Sequence changes in a minibinder against a translation initiation inhibitor

The target was a translation initiation inhibitor from Actinomycetes.

Target sequence: MFLARVGIMSSDHPYSPAKRAGNHIYVSGALSVDHDYQPVSGRKEAVDAALERMRERLATEGGELRDVVKLTYFVTDITLREECNEQFREHFMDNRPARSFVEASALPYGASVEIDAIAVVE

Starting binder sequence: NLTATEVYEEIRELFRELVELLFFLHDGKPSPDKKKEVKEKIKILKEILRELIEMYEELEEQDPGASNPEYDREVAYIAKVINQ

All structures, contacts and binding outcomes came from computational prediction, and none was measured.

(1) The first variant combined F24E in binder helix 1 with K46I in helix 2. Phe24 had rested against Asp12 in a target loop, whereas Lys46 had no lasting target contact. Predicted engagement of the target intensified, and the variant became the baseline. Glu24 only grazed target residues Ser10 to His13, Ile46 stayed off the interface, and binder Lys41 reached target Met9. A polar side chain may have suited this polar loop better than an aromatic ring, but neither change was tested alone.

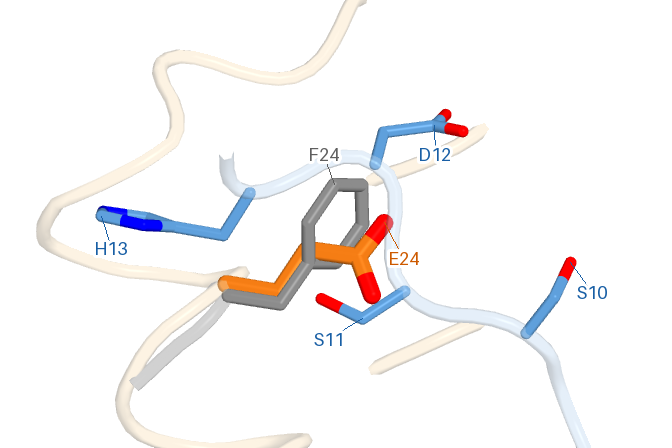
Close-up of F24E with target Ser10, Ser11, Asp12 and His13, showing the old side chain in gray, the new one in orange and target residues in blue. Here and below, any dashes link polar atoms that lie close in one sampled model; only those that persist from model to model count as bonds in the text.

(2) E13Q removed a charge from helix 1, where Glu13 had made no stable contact with the target. The mutant preserved predicted binding, and the baseline was retained. Gln13 likewise found no partner, suggesting that this charge mattered little to the interface.

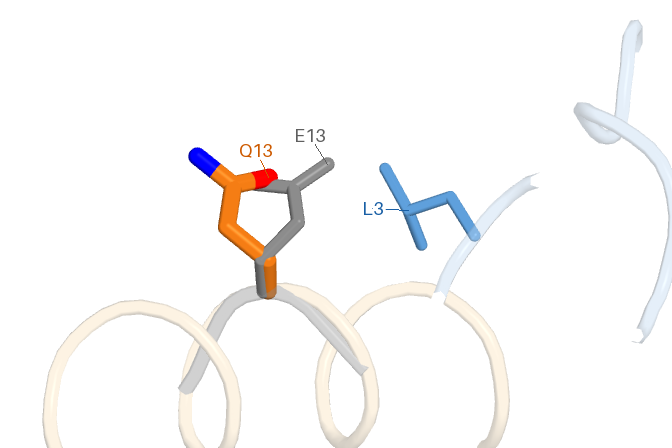
Close-up of E13Q with target Leu3.

(3) F23Y added a hydroxyl to a helix 1 ring that had packed against target loop residues His13, Tyr15 and Pro17. Introducing it left predicted affinity essentially unchanged, and it was not kept. Tyr23 still met His13 and Tyr15 but exchanged Pro17 for target Pro14, while contact with target Met9 passed from binder Lys41 to Glu17. The hydroxyl gained no hydrogen bond to the target, so the change apparently just rearranged the packing.

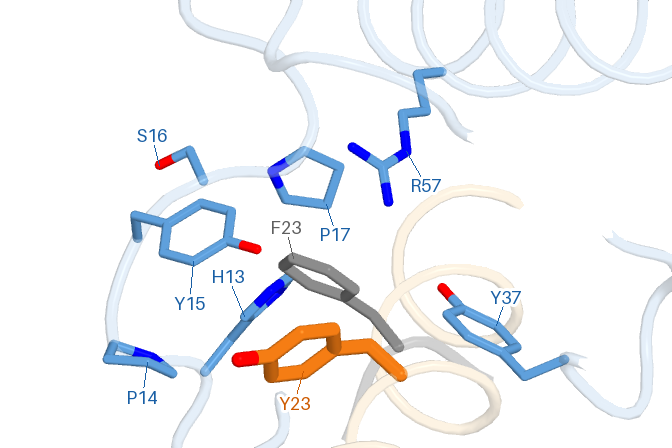
Close-up of F23Y with target residues including His13, Pro14, Tyr15 and Pro17.

(4) E70R reversed a charge in helix 3, where Glu70 had lain close to the similarly negative target Glu64. With E70R, the binder was expected to bind more tightly, and the change entered the baseline. Arg70 formed salt bridges with target Glu64 and Asp67 and a hydrogen bond to the backbone of target Gly62, although binder Tyr77 lost its bond to the backbone of target Glu56. Relief of repulsion at this acidic patch plausibly explained the gain, whether or not the new bonds added to it.

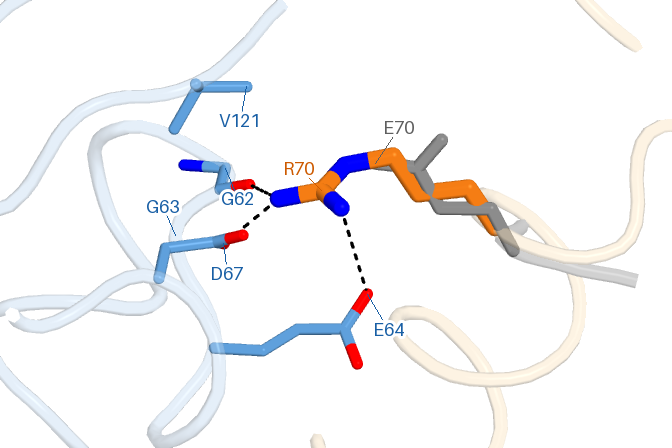
Close-up of E70R with target residues including Gly62, Glu64 and Asp67.

(5) V19L in helix 1 was paired with V81N in helix 3. Val19 had touched target Pro17 and Thr60, and Val81 had touched target Glu56. Relative to the baseline, the variant was modelled as a roughly equivalent binder and was set aside. Leu19 left Pro17 to lie against Glu56, Arg57 and Thr60 of the target helix, and Asn81 hydrogen-bonded to Glu56. The changes may each have been neutral or may have offset one another.

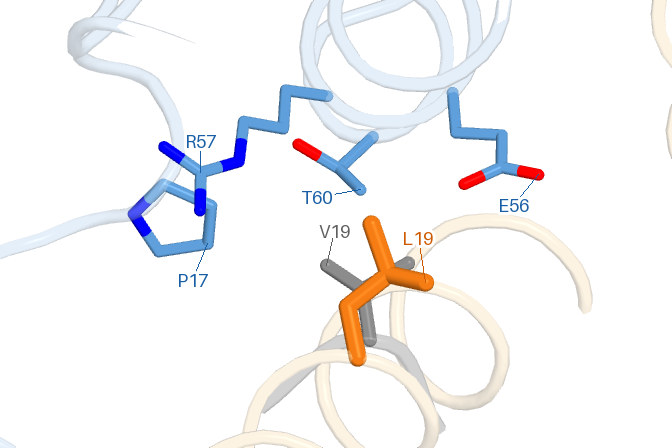
Close-up of V19L with target Pro17, Glu56, Arg57 and Thr60.

(6) R16Y and D27E were made together in helix 1. Arg16 had packed against target Thr60 and formed a salt bridge with target Glu61, while Asp27 had hydrogen-bonded to target Tyr109. Predicted engagement waned, and the baseline stood. Tyr16 and Glu27 still touched Thr60 and Tyr109, respectively, but both polar interactions were gone, and binder Arg12 lost contact with Glu61. Leaving that acid without its positive partner was a likely cost, though its share could not be separated from that of D27E.

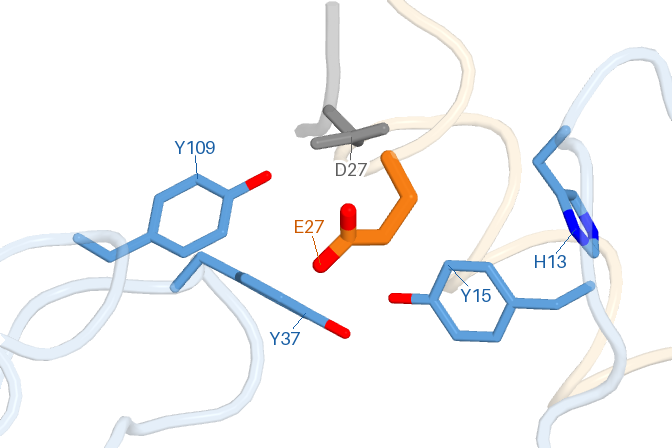
Close-up of D27E with target His13, Tyr15, Tyr37 and Tyr109.

(7) D27S shortened and neutralized the binder side chain that had hydrogen-bonded to target Tyr109. Computed binding was preserved in this mutant, which was not carried forward. Ser27 only brushed target His13 and Tyr109, but the backbone of binder His26 bonded to Tyr109, and binder Tyr77 regained its bond to the target Glu56 backbone. The Asp27 bond thus seemed dispensable, perhaps because these others compensated.

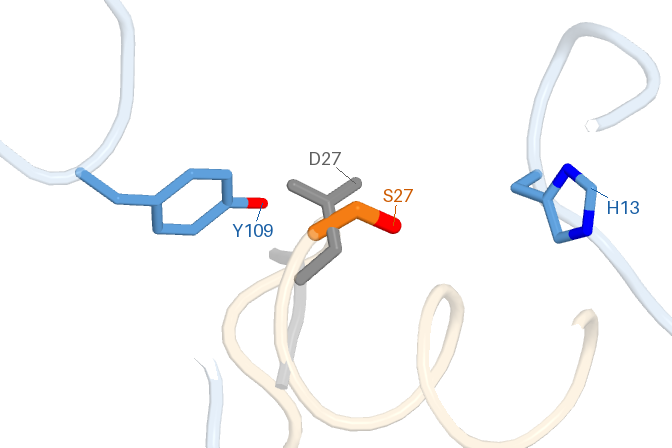
Close-up of D27S with target His13 and Tyr109.

(8) R12G and E20D both altered helix 1. Arg12 had lain against target Thr60 and Glu61 and bonded to the Thr60 backbone; Glu20 had bonded to target Ser11 and touched target Pro17. Introducing the pair greatly decreased predicted affinity, and both were discarded. Gly12 scarcely reached Thr60, and Asp20 touched Ser11 and Pro17 without the hydrogen bond. Glycine removed the arginine's contacts and may have loosened the helix, but the shorter acid could also have contributed.

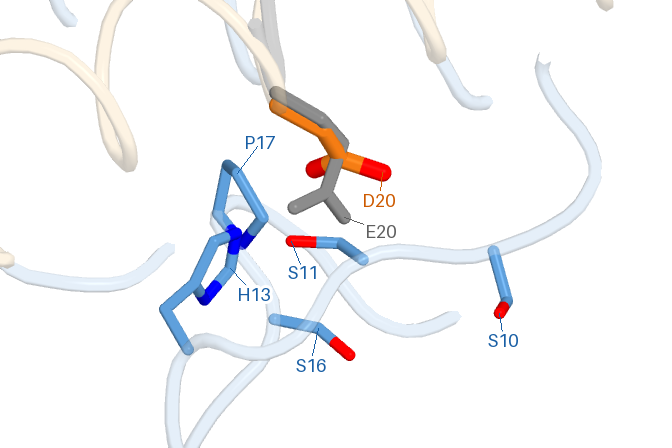
Close-up of E20D with target residues including Ser11 and Pro17.

(9) Y77K replaced a helix 3 tyrosine that had lain across Glu52, Arg55, Glu56 and Ala59 of the target helix and hydrogen-bonded to Glu52. With Y77K, the binder was expected to bind far less tightly, so Tyr77 was kept. Lys77 contacted only Arg55, bringing positive charges together. Binder Phe15 also lost target Ala59, and binder Glu74 lost target Gly62. The site probably required a broad ring with a hydrogen-bonding tip, which lysine could not supply despite the acids nearby.

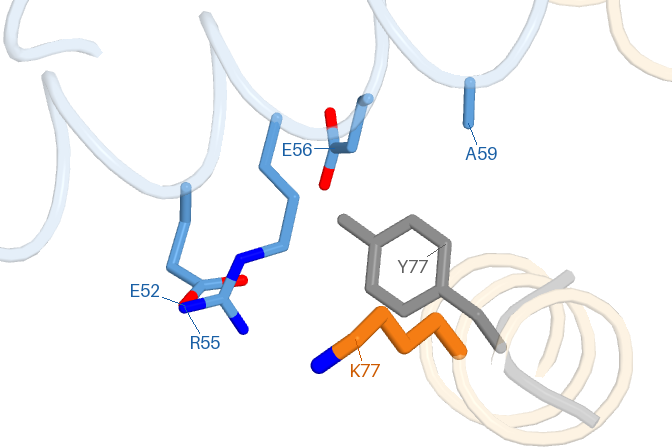
Close-up of Y77K with target Glu52, Arg55, Glu56 and Ala59.

(10) R70A and R73E replaced two helix 3 arginines, each salt-bridged to target Glu64. Arg70 had also engaged target Gly62 and Asp67, while Arg73 had sat against the like-charged target Arg66. Relative to the baseline, the variant was predicted to be a much poorer binder and was dropped. Ala70 hardly touched Glu64, and Glu73 gained a salt bridge with Arg66 but lay close to Glu64. The new pairing apparently could not make up for leaving Glu64 with an acidic neighbour and neither arginine.

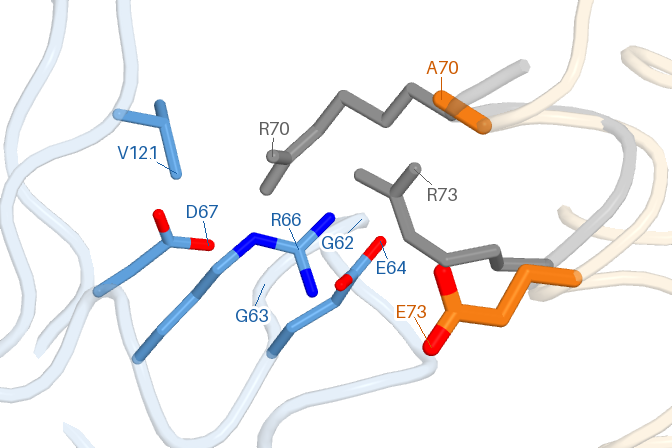
Close-up of R70A and R73E with target residues including Gly62, Glu64, Arg66 and Asp67.

(11) K34S altered helix 2, where Lys34 had no persistent target contact. Modelled engagement stayed about the same, and the change was not adopted. Ser34 also remained clear of the target, consistent with a position that contributed little. The bond from binder Tyr77 to the target Glu56 backbone reappeared without evident benefit.

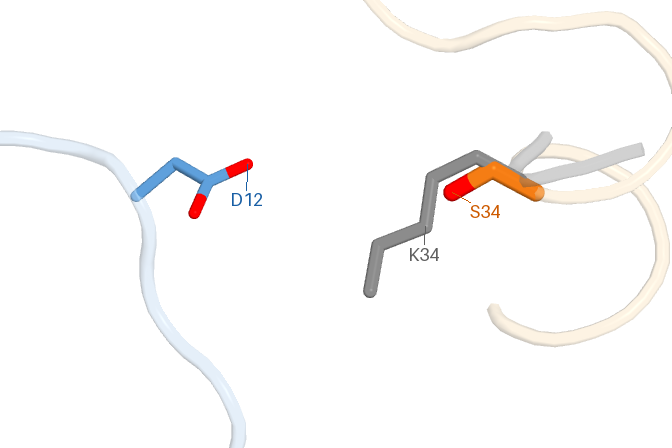
Close-up of K34S with target Asp12.

(12) E10W and F15S were combined in helix 1. Glu10 had only grazed target Leu3, whereas Phe15 had packed against Glu56, Ala59 and Thr60 of the target helix. Predicted binding was sharply diminished in this mutant, and the baseline was retained. Trp10 settled against Leu3, but Ser15 scarcely met Thr60, and binder Arg12 lost its bond to the Thr60 backbone. Loss of hydrophobic cover over the target helix seemed the likelier cause, although no variant isolated it.

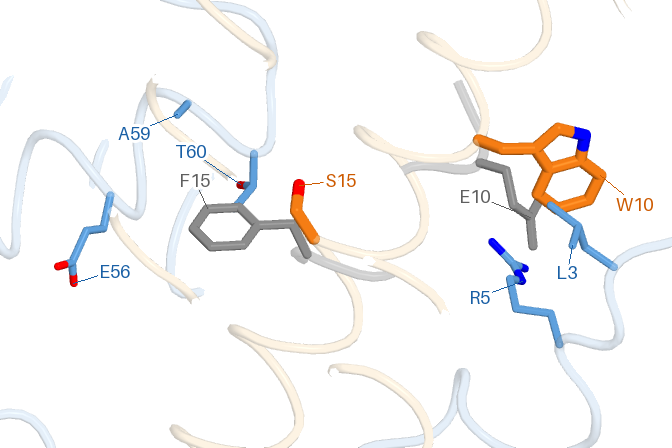
Close-up of F15S and E10W with target Leu3, Arg5, Glu56, Ala59 and Thr60.

(13) F23M exchanged a rigid ring for a flexible hydrophobic chain. In the baseline, binder Phe23 had contacted target His13, Tyr15 and Tyr37. Introducing F23M increased predicted affinity, and the variant became the baseline. Met23 packed against target His13, Tyr15 and Pro17. Nearby, binder His26 gained hydrogen bonds with the target His35 backbone and target Tyr109, and binder Asp27 bonded to target Tyr15. Methionine may have fitted among these loops more easily than phenylalanine or tyrosine, allowing its neighbours to bond.

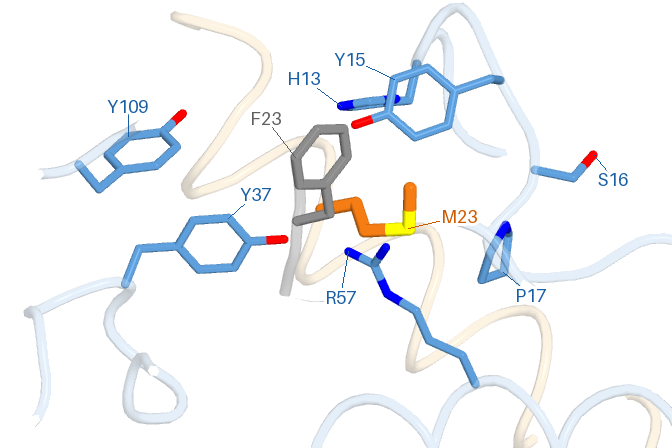
Close-up of F23M with target residues including His13, Tyr15, Pro17 and Tyr37.

(14) E10R and E24A removed two acids from helix 1. Glu10 had brushed target Leu3; Glu24 had bonded to target Ser11 and the backbone of target Asp12, while lying near the latter's negative charge. With both changes, the binder was expected to bind about as tightly, and neither was kept. Arg10 and binder Leu52 packed against Leu3, while Ala24 made only glancing contact with the target loop. Lost hydrogen bonds may have been balanced by reduced repulsion and added packing.

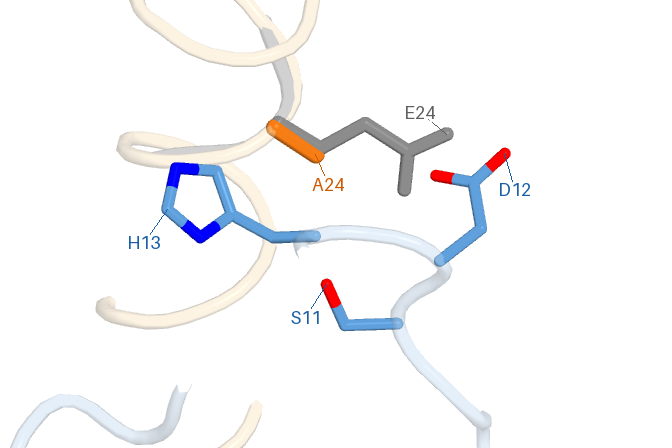
Close-up of E24A with target Ser11, Asp12 and His13.

(15) L21V trimmed a helix 1 residue that had only lightly touched target Ile8. Relative to the baseline, the variant was computed to be a comparable binder and was not adopted. Val21 had no stable target contact. In helix 2, binder Leu45 met target Val6, while binder Ile48 and Glu51 met target Arg5, the glutamate through a salt bridge. These additions near the target's N terminus apparently counted for little.

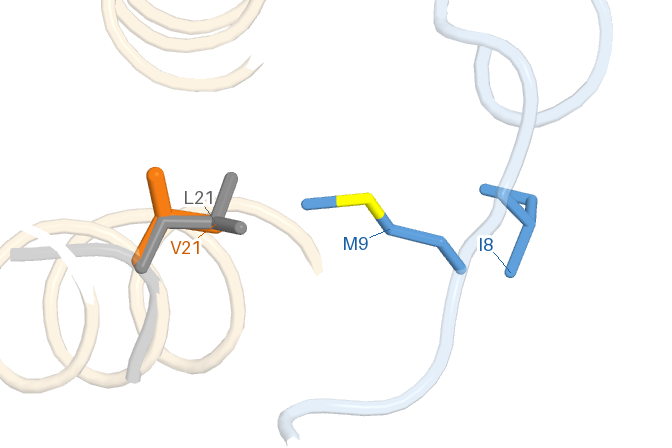
Close-up of L21V with target Ile8 and Met9.

(16) R70S removed the helix 3 arginine that had formed salt bridges with target Glu64 and Asp67 and bonded to the target Gly62 backbone. Predicted engagement persisted essentially unchanged, and the baseline kept Arg70. Ser70 made none of those bonds and barely reached Glu64. This suggested that E70R had helped mainly by removing an acid, and that the loss in variant 10 owed more to R73E, or to losing both arginines, than to R70A alone.

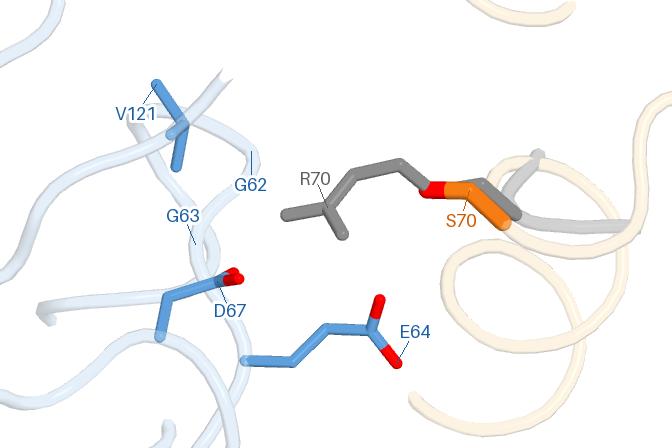
Close-up of R70S with target residues including Gly62, Glu64 and Asp67.

(17) L22R in helix 1 was paired with E74V in helix 3. Leu22 had grazed target Tyr37, and Glu74 had touched target Gly62 while lying near the like-charged target Glu64. The mutant showed enhanced predicted binding, and both changes were kept. Arg22 packed against target His35, and Val74 against Glu64. Binder Arg16 reached target Pro17 and bonded to the backbone of target Ala18, and binder His26 bonded to that of target Asp36. Removing another acid beside Glu64 plausibly helped, but the contribution of each change remained unresolved.

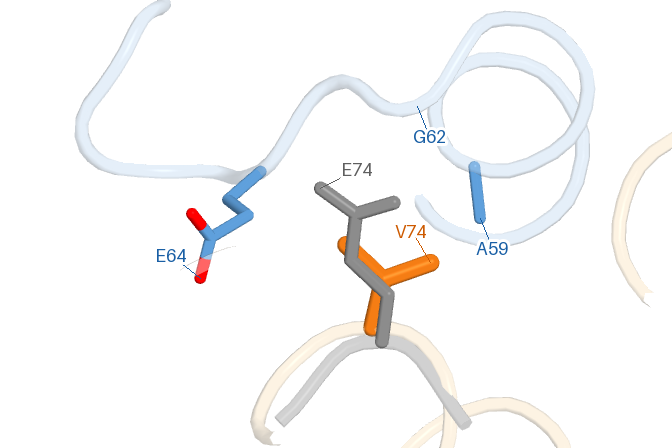
Close-up of E74V with target Ala59, Gly62 and Glu64.

Variant 17 was the best design overall and carried L22R, F23M, F24E, K46I, E70R and E74V. It was predicted to bind far better than the starting binder, and its interface was modelled with confidence.

Final binder sequence: NLTATEVYEEIRELFRELVELRMELHDGKPSPDKKKEVKEKIKILIEILRELIEMYEELEEQDPGASNPRYDRVVAYIAKVINQ

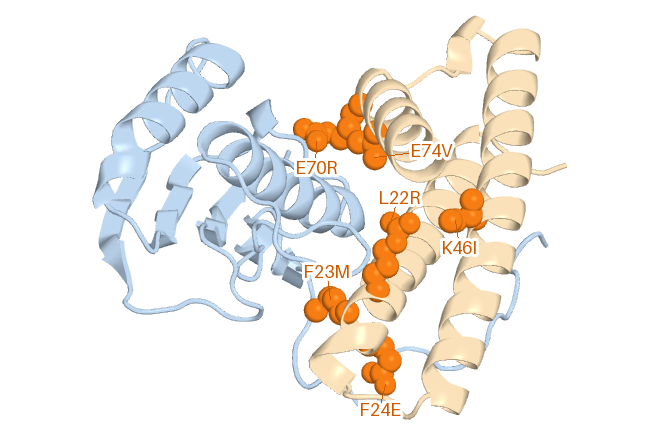
The whole final complex, with the target in pale blue, the binder in pale orange and side chains that differ from the start as orange spheres.

Overall, the predictions favored a binder that covered the target helix from Glu52 to Glu61 with aromatic rings at positions 15 and 77 and arginines at 12 and 16. The evidence was most direct for Tyr77, since the other three were changed only in pairs. Against the target loop bearing His13, Tyr15 and Pro17, they favored flexible, hydrophobic methionine at binder position 23 over either aromatic residue tried. Binder His26 and Asp27 supplied hydrogen bonds nearby, although serine was tolerated at 27.

Around target Glu64, the predictions favored keeping acids away: arginine or serine at binder position 70, arginine at 73, and valine at 74, the last tested only alongside Arg22. Binder Glu24 and Ile46 were likewise favored only as a pair, and the changes at 13, 21 and 34 made little difference. The changes to avoid, by these predictions, were placing negative charge opposite target Glu64, putting lysine against target Arg55, and stripping away the rings and arginines that lay on the target helix.